User: The target is a DUF541 domain-containing protein from Natrialbaceae: MEFAVSRDGRALVTLHEGSDTTARDEARATFVDALEALEADGPIVEWEITHVEIHELPTAPFEPYTVELAFVATVVVEADSADRAVNAGATTIDEALAAADVGTISYTSAPTASAG

The starting design is a 93-residue minibinder: EEALEAYFRQLRRIVISRHAERAAGGGSSSGLASSAEIRRALRFARRLLRRLERRARSPDVSERRRRRLEKKIRLMRILLRAAKQIIREEERQ

Co-folded model of the target and the binder:
């Protein structure tokens, strides 16, 4: 049986830019590039960036911006039950984003499985 | 196309929220989408699905692009069926 498994999360991306606006734009572009690659060549079927904010301003001249991006990622998995789908889908998303190495990833909700 | 994608994202959120509530034991969820909202999102998501199916059949689409379209088509079919089931359950009550 196929299930759609989704996770909401946050990515913290660290980068050196001259302004808040440039930092937000470049962080988004970096994360979009990673998500598009995971969609094209990996397991991500659908994704959305829902929010982009400066997480930490530089406190000294050579320190970078830290930008927070809120996102949703969705995969499709085959499993015998919703519980197994949730575990398999969560693992798939975790591993895909960890392999992309785009920043610090944390998840803000329990994963959800949907069958149709 | 962007408008249709917005309705698909709305449908996805509705289905995910409903299933998250079931997993949590059916807690109070006064913010559930109405049947009218779900039906509208379904109508527009079906239009997007048909467009993607036509695009996936096109000879102009690369094999890499076709594989991505087919994954999204599978996801959309799952979510459309789940949304119809939600509507049916609400109509029984």
């Amino acid at each position: 049986m196929e299930f759609a498994v989704s996770r909401d999360g946050r990515a913290l991306v660290t980068l050196h830019e001259g302004s808040d606006t440039t930092a937000r734009d470049e962080a988004r572009a970096t994360f979009v590039d990673a998500l598009e690659a995971l969609e094209a060549d990996g397991p991500i079927v659908e994704w959305e960036i829902t929010h982009v904010e400066i997480h930490e301003l530089p406190t000294a001249p050579f320190e970078p911006y830290t930008v927070e991006l809120a996102f949703v990622a969705t995969v499709v998995v085959e499993a015998d039950s919703a519980d197994r789908a949730v575990n398999a889908g969560a693992t798939t998303i975790d591993e895909a984003l960890a392999a992309a190495d785009v920043g610090t990833i944390s998840y803000t909700s329990a994963p959800t499985a949907s069958a149709g | 196309e962007e408008a249709l994608e917005a309705y698909f994202r709305q449908l996805r959120r509705i289905v995910i929220s409903r299933h998250a509530e079931r997993a949590a034991g059916g807690g109070s969820s006064s913010g559930l989408a109405s049947s009218a909202e779900i039906r509208r999102a379904l109508r527009f998501a079906r239009r997007l699905l048909r467009r993607l199916e036509r695009r996936a059949r096109s000879p102009d689409v690369s094999e890499r692009r076709r594989r991505r379209l087919e994954k999204k088509i599978r996801l959309m079919r799952i979510l459309l069926r789940a949304a119809k089931q939600i509507i049916r359950e609400e109509e029984r009550q």

Where do they meet?

Expert: Binder helices 1 and 3 lie against the target's strands and the end of a neighbouring helix. The site combines acidic residues, including Glu2, Glu39, Asp41, Glu46 and Glu48, with an uncharged patch around Val45, Thr74 and Val76. All structures and binding changes here are computed predictions, unconfirmed by measurement. Each design is compared with the parent sequence, meaning the best so far.

User: Binder Val15, in helix 1, only grazes target Ser114. Does Val15Leu weaken predicted binding?

Expert: Yes, it is predicted to be weaker, so Val15 stays. No reliable pose emerges, and so there are no contacts to explain why a slightly larger side chain does worse.

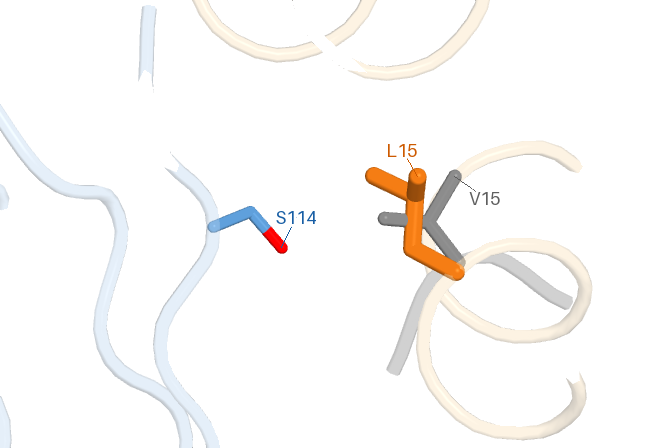
Val15Leu near target Ser114, with the old side chain gray, the new one orange and the target's residues blue. The close-ups each come from a single predicted structure, whose polar contacts are dashed; the discussion ignores those that don't recur across predictions.

User: Binder Arg12 rests on target Glu46 and forms salt bridges with it and Glu48, while binder Lys72 also pairs with Glu46. Good or bad for binding: Arg12Phe/Lys72Val?

Expert: Very bad, by prediction, and the parent sequence stands. The binder cannot be placed with confidence. Removing positive charges that face acidic residues is a likely cause, though the blame cannot be divided between the substitutions.

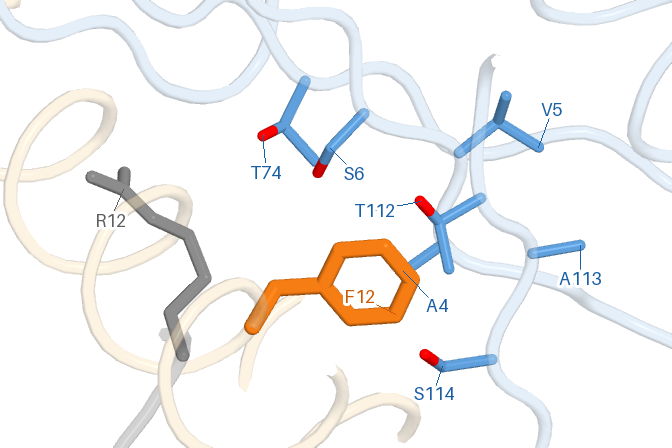
Arg12Phe, overlaid on the earlier design's pose, near target Ala4, Ser6, Thr74 and Thr112.

User: Gain, loss or no change from Arg12Ile alone, replacing that partner of target Glu46 and Glu48?

Expert: A predicted loss, so Arg12 is kept. The pose is again uncertain. Isoleucine cannot form salt bridges, which suggests that hydrophobic bulk is a poor substitute for charge here.

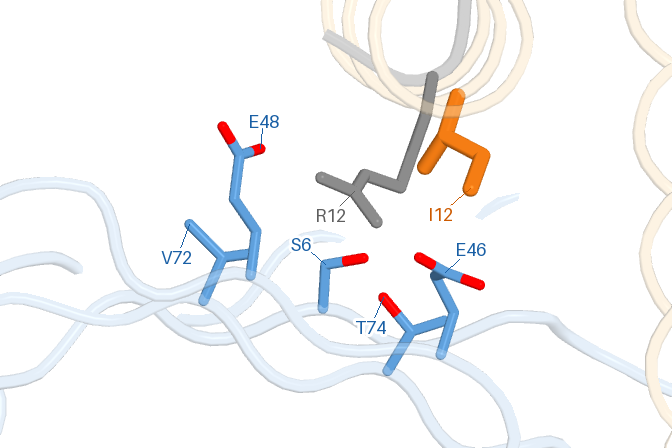
Arg12Ile with target Ser6, Glu46, Glu48, Val72 and Thr74.

User: In helix 3, binder Lys71 hydrogen-bonds to the backbone of target Glu39 and Gly42 and leans on Val45. With Lys71Arg, is binding tightened or loosened?

Expert: Tightened, by the look of the prediction, and this becomes the parent sequence. Arg71 still touches Val45, and its backbone bonds go to Glu39 and Ala40. Its broad guanidinium group keeps the charge and may better suit the carbonyls at the end of the target's helix.

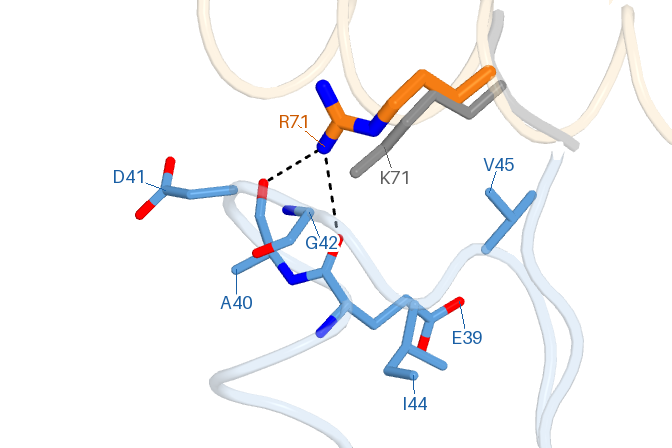
Lys71Arg with target Glu39, Ala40, Gly42 and Val45.

User: Binder Ala20 just brushes target Thr112, and binder Leu79 has only faint contact with target Ala4 and Ser114. Is Ala20Asn/Leu79His beneficial, detrimental or neutral?

Expert: Strongly detrimental in the prediction, and neither is kept. There is no dependable pose to inspect. More polar side chains might fit badly here or disturb the binder's own packing, but the contacts do not settle it.

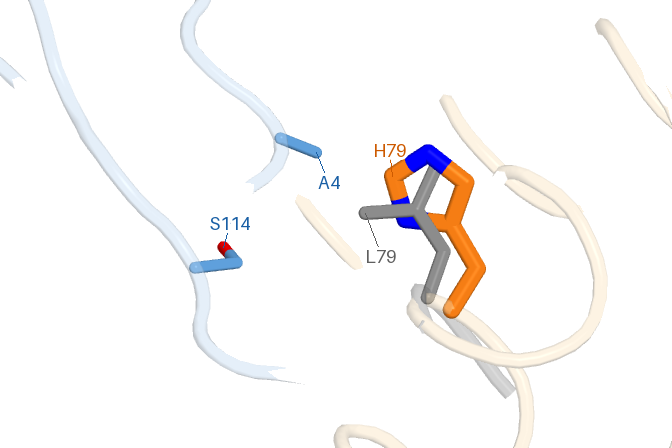
Leu79His beside target Ala4 and Ser114.

User: Binder Phe8 lies against target Glu46, and binder Arg68 touches target Glu39 and forms a salt bridge with it. Would Phe8Ile/Arg68Glu bind any differently from the parent sequence?

Expert: Yes, more weakly as modelled, so it is set aside. Ile8 still meets Glu46, but Glu68 puts a negative charge beside Glu39, as binder Glu5 now does. Repulsion plausibly outweighs a new bridge from binder Lys72 to Glu39, although Ile8 may also contribute.

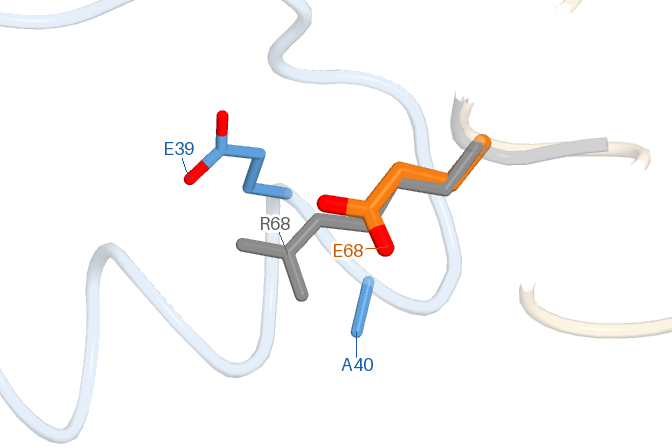
Arg68Glu beside target Glu39 and Ala40.

User: Binder Ala20 hardly reaches target Thr112, while binder Arg64 forms a salt bridge with target Asp41. Does Ala20Glu/Arg64Gln make a weaker binder?

Expert: Yes, a far weaker one by prediction, and the parent sequence is unchanged. Glu20 settles against Thr112 but lies near target Asp8, and Gln64 offers Asp41 only a hydrogen bond. Both make the binder less positive against an acidic surface, so either could be responsible.

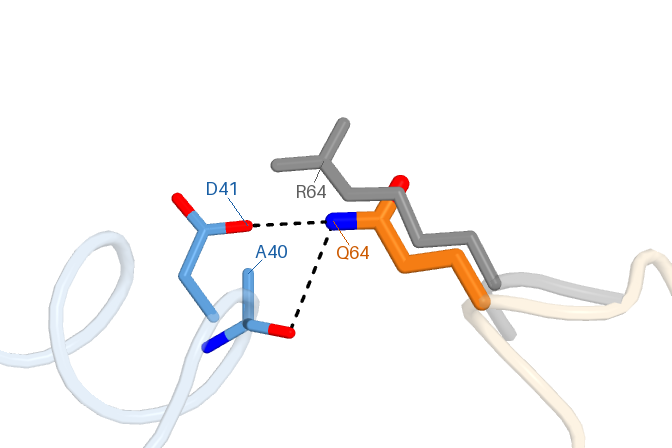
Arg64Gln beside target Ala40 and Asp41.

User: Binder Ile16, in helix 1, sits against target Ser6 and Thr112. Is Ile16Arg good or bad for binding?

Expert: Bad, as computed, so this design is dropped. Arg16 keeps the Ser6 contact, hydrogen-bonds to Thr112 and forms a salt bridge with target Asp8. These look favorable and do not explain the result.

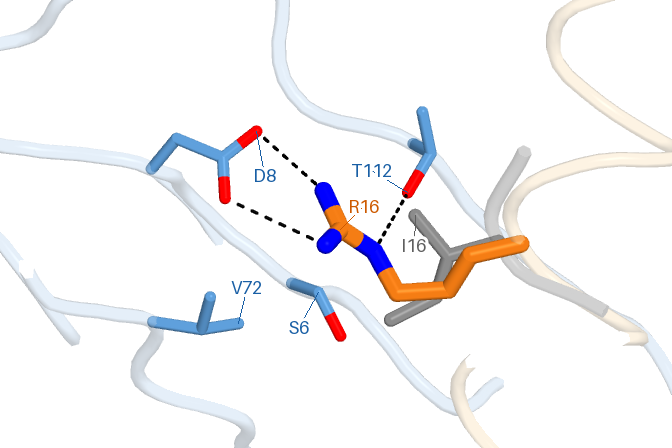
Ile16Arg with target Ser6, Asp8, Val72 and Thr112.

User: Binder Arg68 pairs with target Glu39, and binder Lys72 with target Glu46. Gain, loss or no change from Arg68Asn/Lys72Ile?

Expert: A large predicted loss, and neither is carried forward. The binder finds no convincing placement. Helix 3 probably depends on one or both of these charges to hold it against the target.

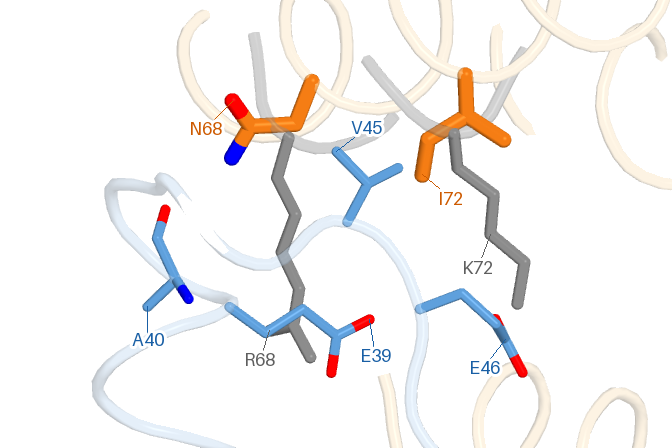
Arg68Asn/Lys72Ile, overlaid on the earlier design's pose, with target Glu39, Ala40, Val45 and Glu46.

User: Binder Phe8 contacts target Glu46, and binder Ile16 contacts target Ser6 and Thr112. Does Phe8Met/Ile16Arg tighten or loosen binding?

Expert: It tightens it, according to the prediction, and both join Arg71 in the parent sequence. Met8 lies on Glu46, and Arg16 again engages Ser6, Asp8 and Thr112. Nearby, binder Arg9 gains a hydrogen bond to the backbone of target Trp47, and binder Arg12 moves its packing from Glu46 to target Val72 while keeping its salt bridges.

Only Met8 separates this design from Ile16Arg alone, so methionine helps in this setting, perhaps because its flexibility lets helix 1 settle differently. Whether it would help without Arg16 is untested.

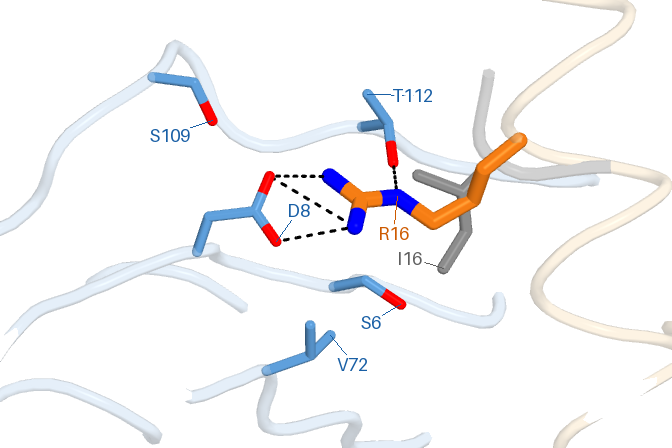
Ile16Arg with target Ser6, Asp8, Val72, Ser109 and Thr112.

User: Binder Arg12 now meets target Glu46, Glu48 and Val72, and binder Arg16 meets target Ser6, Asp8 and Thr112. Choose a label for Arg12Tyr/Arg16Ile: beneficial, detrimental or neutral.

Expert: Detrimental, by a wide predicted margin, so both arginines stay. No trustworthy pose results. Neither replacement can form a salt bridge, which fits the earlier losses at position 12, though the change at 16 may share the cost.

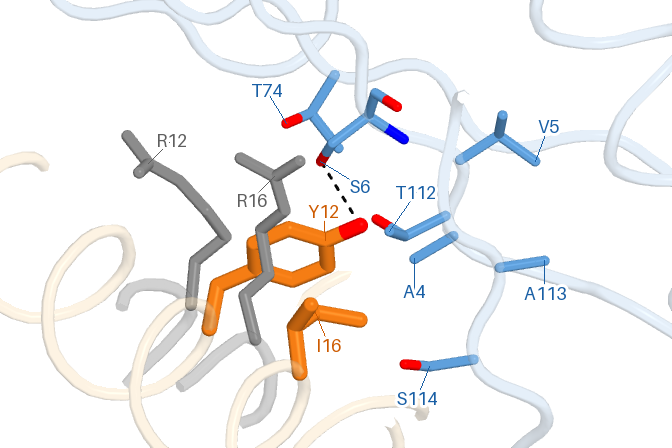
Arg12Tyr/Arg16Ile near target Ala4, Ser6, Thr74 and Thr112.

User: Binder His19, in helix 1, only skims target Ala113 and Ser114 in this parent sequence. Would His19Glu bind any differently?

Expert: Yes, more strongly in the prediction, and it becomes the parent sequence. Glu19 rests against Ser114 and hydrogen-bonds to it, although binder Arg81 loses its bond to the backbone of target Gly116. A carboxylate is a good acceptor for a serine hydroxyl, which may explain why an acid suits this spot.

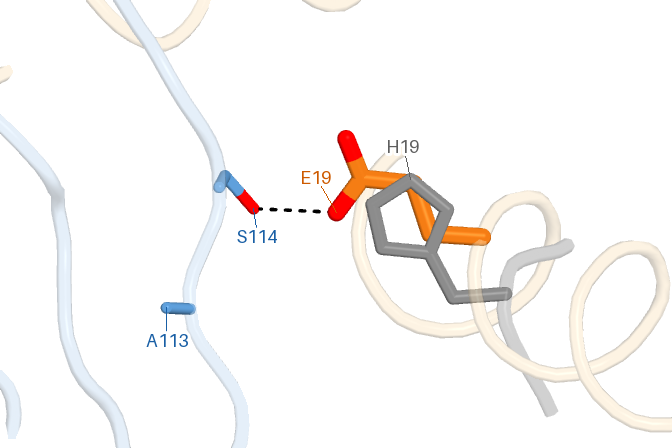
His19Glu beside target Ala113 and Ser114.

User: Binder Ile87, in helix 3, has no lasting contact with the target. Might Ile87Leu weaken binding?

Expert: Predicted binding is not weaker, just about equivalent, and Ile87 stays. Leu87 also makes no steady contact, as suits a position outside the interface. Binder Arg74 stops packing against target Glu2, at no evident cost.

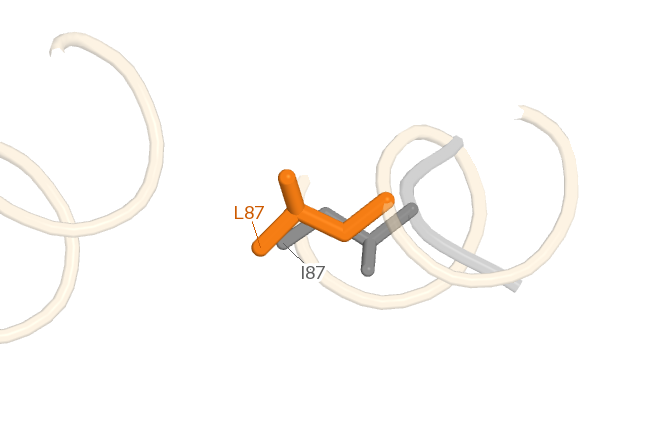
Ile87Leu, with no target residue close enough to be drawn.

User: Binder Glu19 touches and hydrogen-bonds to target Ser114. Good or bad: Glu19Trp?

Expert: Bad for predicted binding, so Glu19 remains. Trp19 lies on Ser114 without the hydrogen bond. Binder Arg16 and Arg81 gain bonds to the target's backbone, but these apparently do not compensate. The polar contact seems more useful here than bulk.

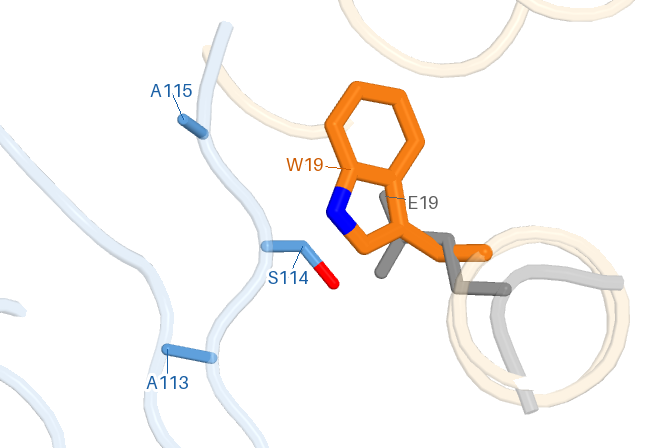
Glu19Trp with target Ala113, Ser114 and Ala115.

User: Binder Arg13 forms a salt bridge with target Glu48, and binder Arg16 pairs with target Asp8 while contacting Ser6 and Thr112. Gain, loss or no change from Arg13Gln/Arg16Leu?

Expert: A computed loss, and the parent sequence holds. Gln13 has no stable partner, while Leu16 lies across target Ser6, Thr112 and Ser114. Binder Glu19 also loses its hydrogen bond to Ser114. The missing polar contacts probably outweigh the added packing, but neither substitution is isolated.

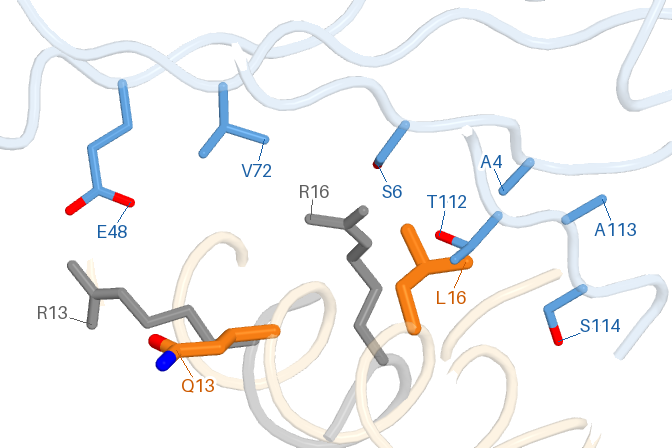
Arg13Gln/Arg16Leu with target Ser6, Glu48, Thr112 and Ser114.

User: Binder Lys72 now lies along target Glu39, forms a salt bridge with it and hydrogen-bonds to the backbone of target Val45. With Lys72Trp, is binding tightened or loosened?

Expert: Greatly loosened, as modelled, so Lys72 is retained. Trp72 manages only a hydrogen bond to Glu39. Binder Arg64 loses its bridge to target Asp41, and binder Arg71 loses contacts with target Ala40 and Asp41. The bulky, uncharged ring seems to unsettle this whole stretch of helix 3.

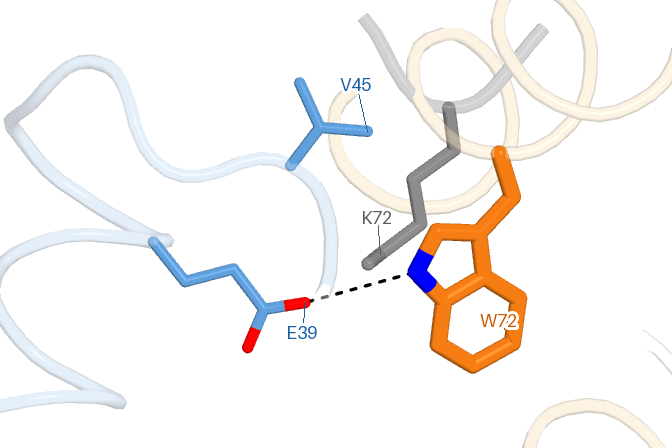
Lys72Trp beside target Glu39 and Val45.

User: Binder Leu75 nestles among target Val45, Glu46, Thr74 and Val76, and binder Arg81 rests on target Gly116. Is Leu75Ala/Arg81Asn beneficial, detrimental or neutral?

Expert: Highly detrimental by prediction, and neither is adopted. Ala75 reaches only Val45, Asn81 scarcely meets Gly116, and binder Arg12 loses its contacts with target Glu48 and Val72. Lost hydrophobic packing at 75 is a plausible cause, though a part for Asn81 cannot be excluded.

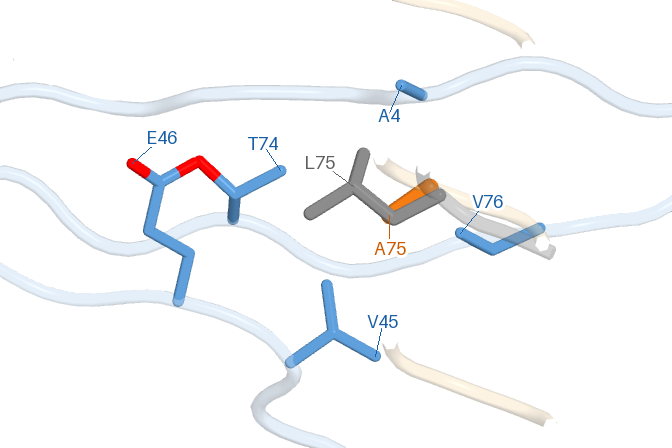
Leu75Ala with target Val45, Glu46, Thr74 and Val76.

User: Which design is best overall?

Expert: The one carrying Phe8Met/Ile16Arg/His19Glu/Lys71Arg, which has a confidently modelled interface and is predicted to bind far better than the start. Its sequence is: EEALEAYMRQLRRIVRSREAERAAGGGSSSGLASSAEIRRALRFARRLLRRLERRARSPDVSERRRRRLERKIRLMRILLRAAKQIIREEERQ

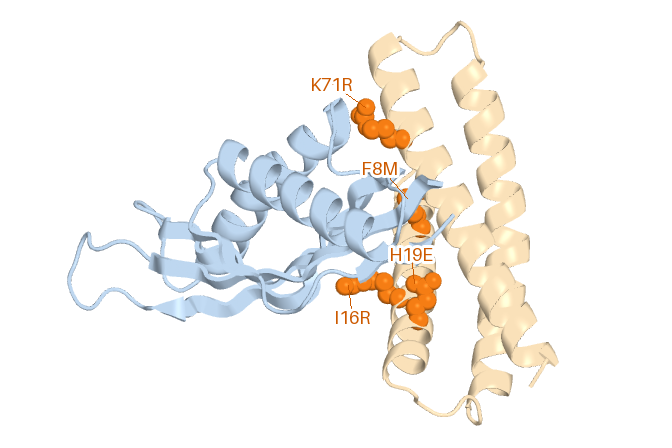
The whole final complex, with the target pale blue, the binder pale orange and the side chains that differ from the start as orange spheres.

User: What does this target want from a binder?

Expert: The predictions favor long, positive side chains around a hydrophobic centre. On binder helix 1, Arg9, Arg12 and Arg13 serve target Glu46 and Glu48. On helix 3, Arg64, Arg68 and Lys72 pair with target Asp41 and Glu39, and arginine is preferred to lysine at 71 for bonding to the backbone. Binder Leu75 and Ile78 cover the patch around target Val76, though neither is tested alone.

At the edges, the predictions favor a hydrogen-bonding glutamate at binder position 19, facing target Ser114, and arginine at 16, facing target Asp8, when methionine at 8 accompanies it. They disfavor hydrophobic replacements at binder positions 12 and 72, leucine at 15 and tryptophan at 19. Paired substitutions also argue, less directly, against shrinking Leu75 or placing acids beside target Glu39 and Asp8.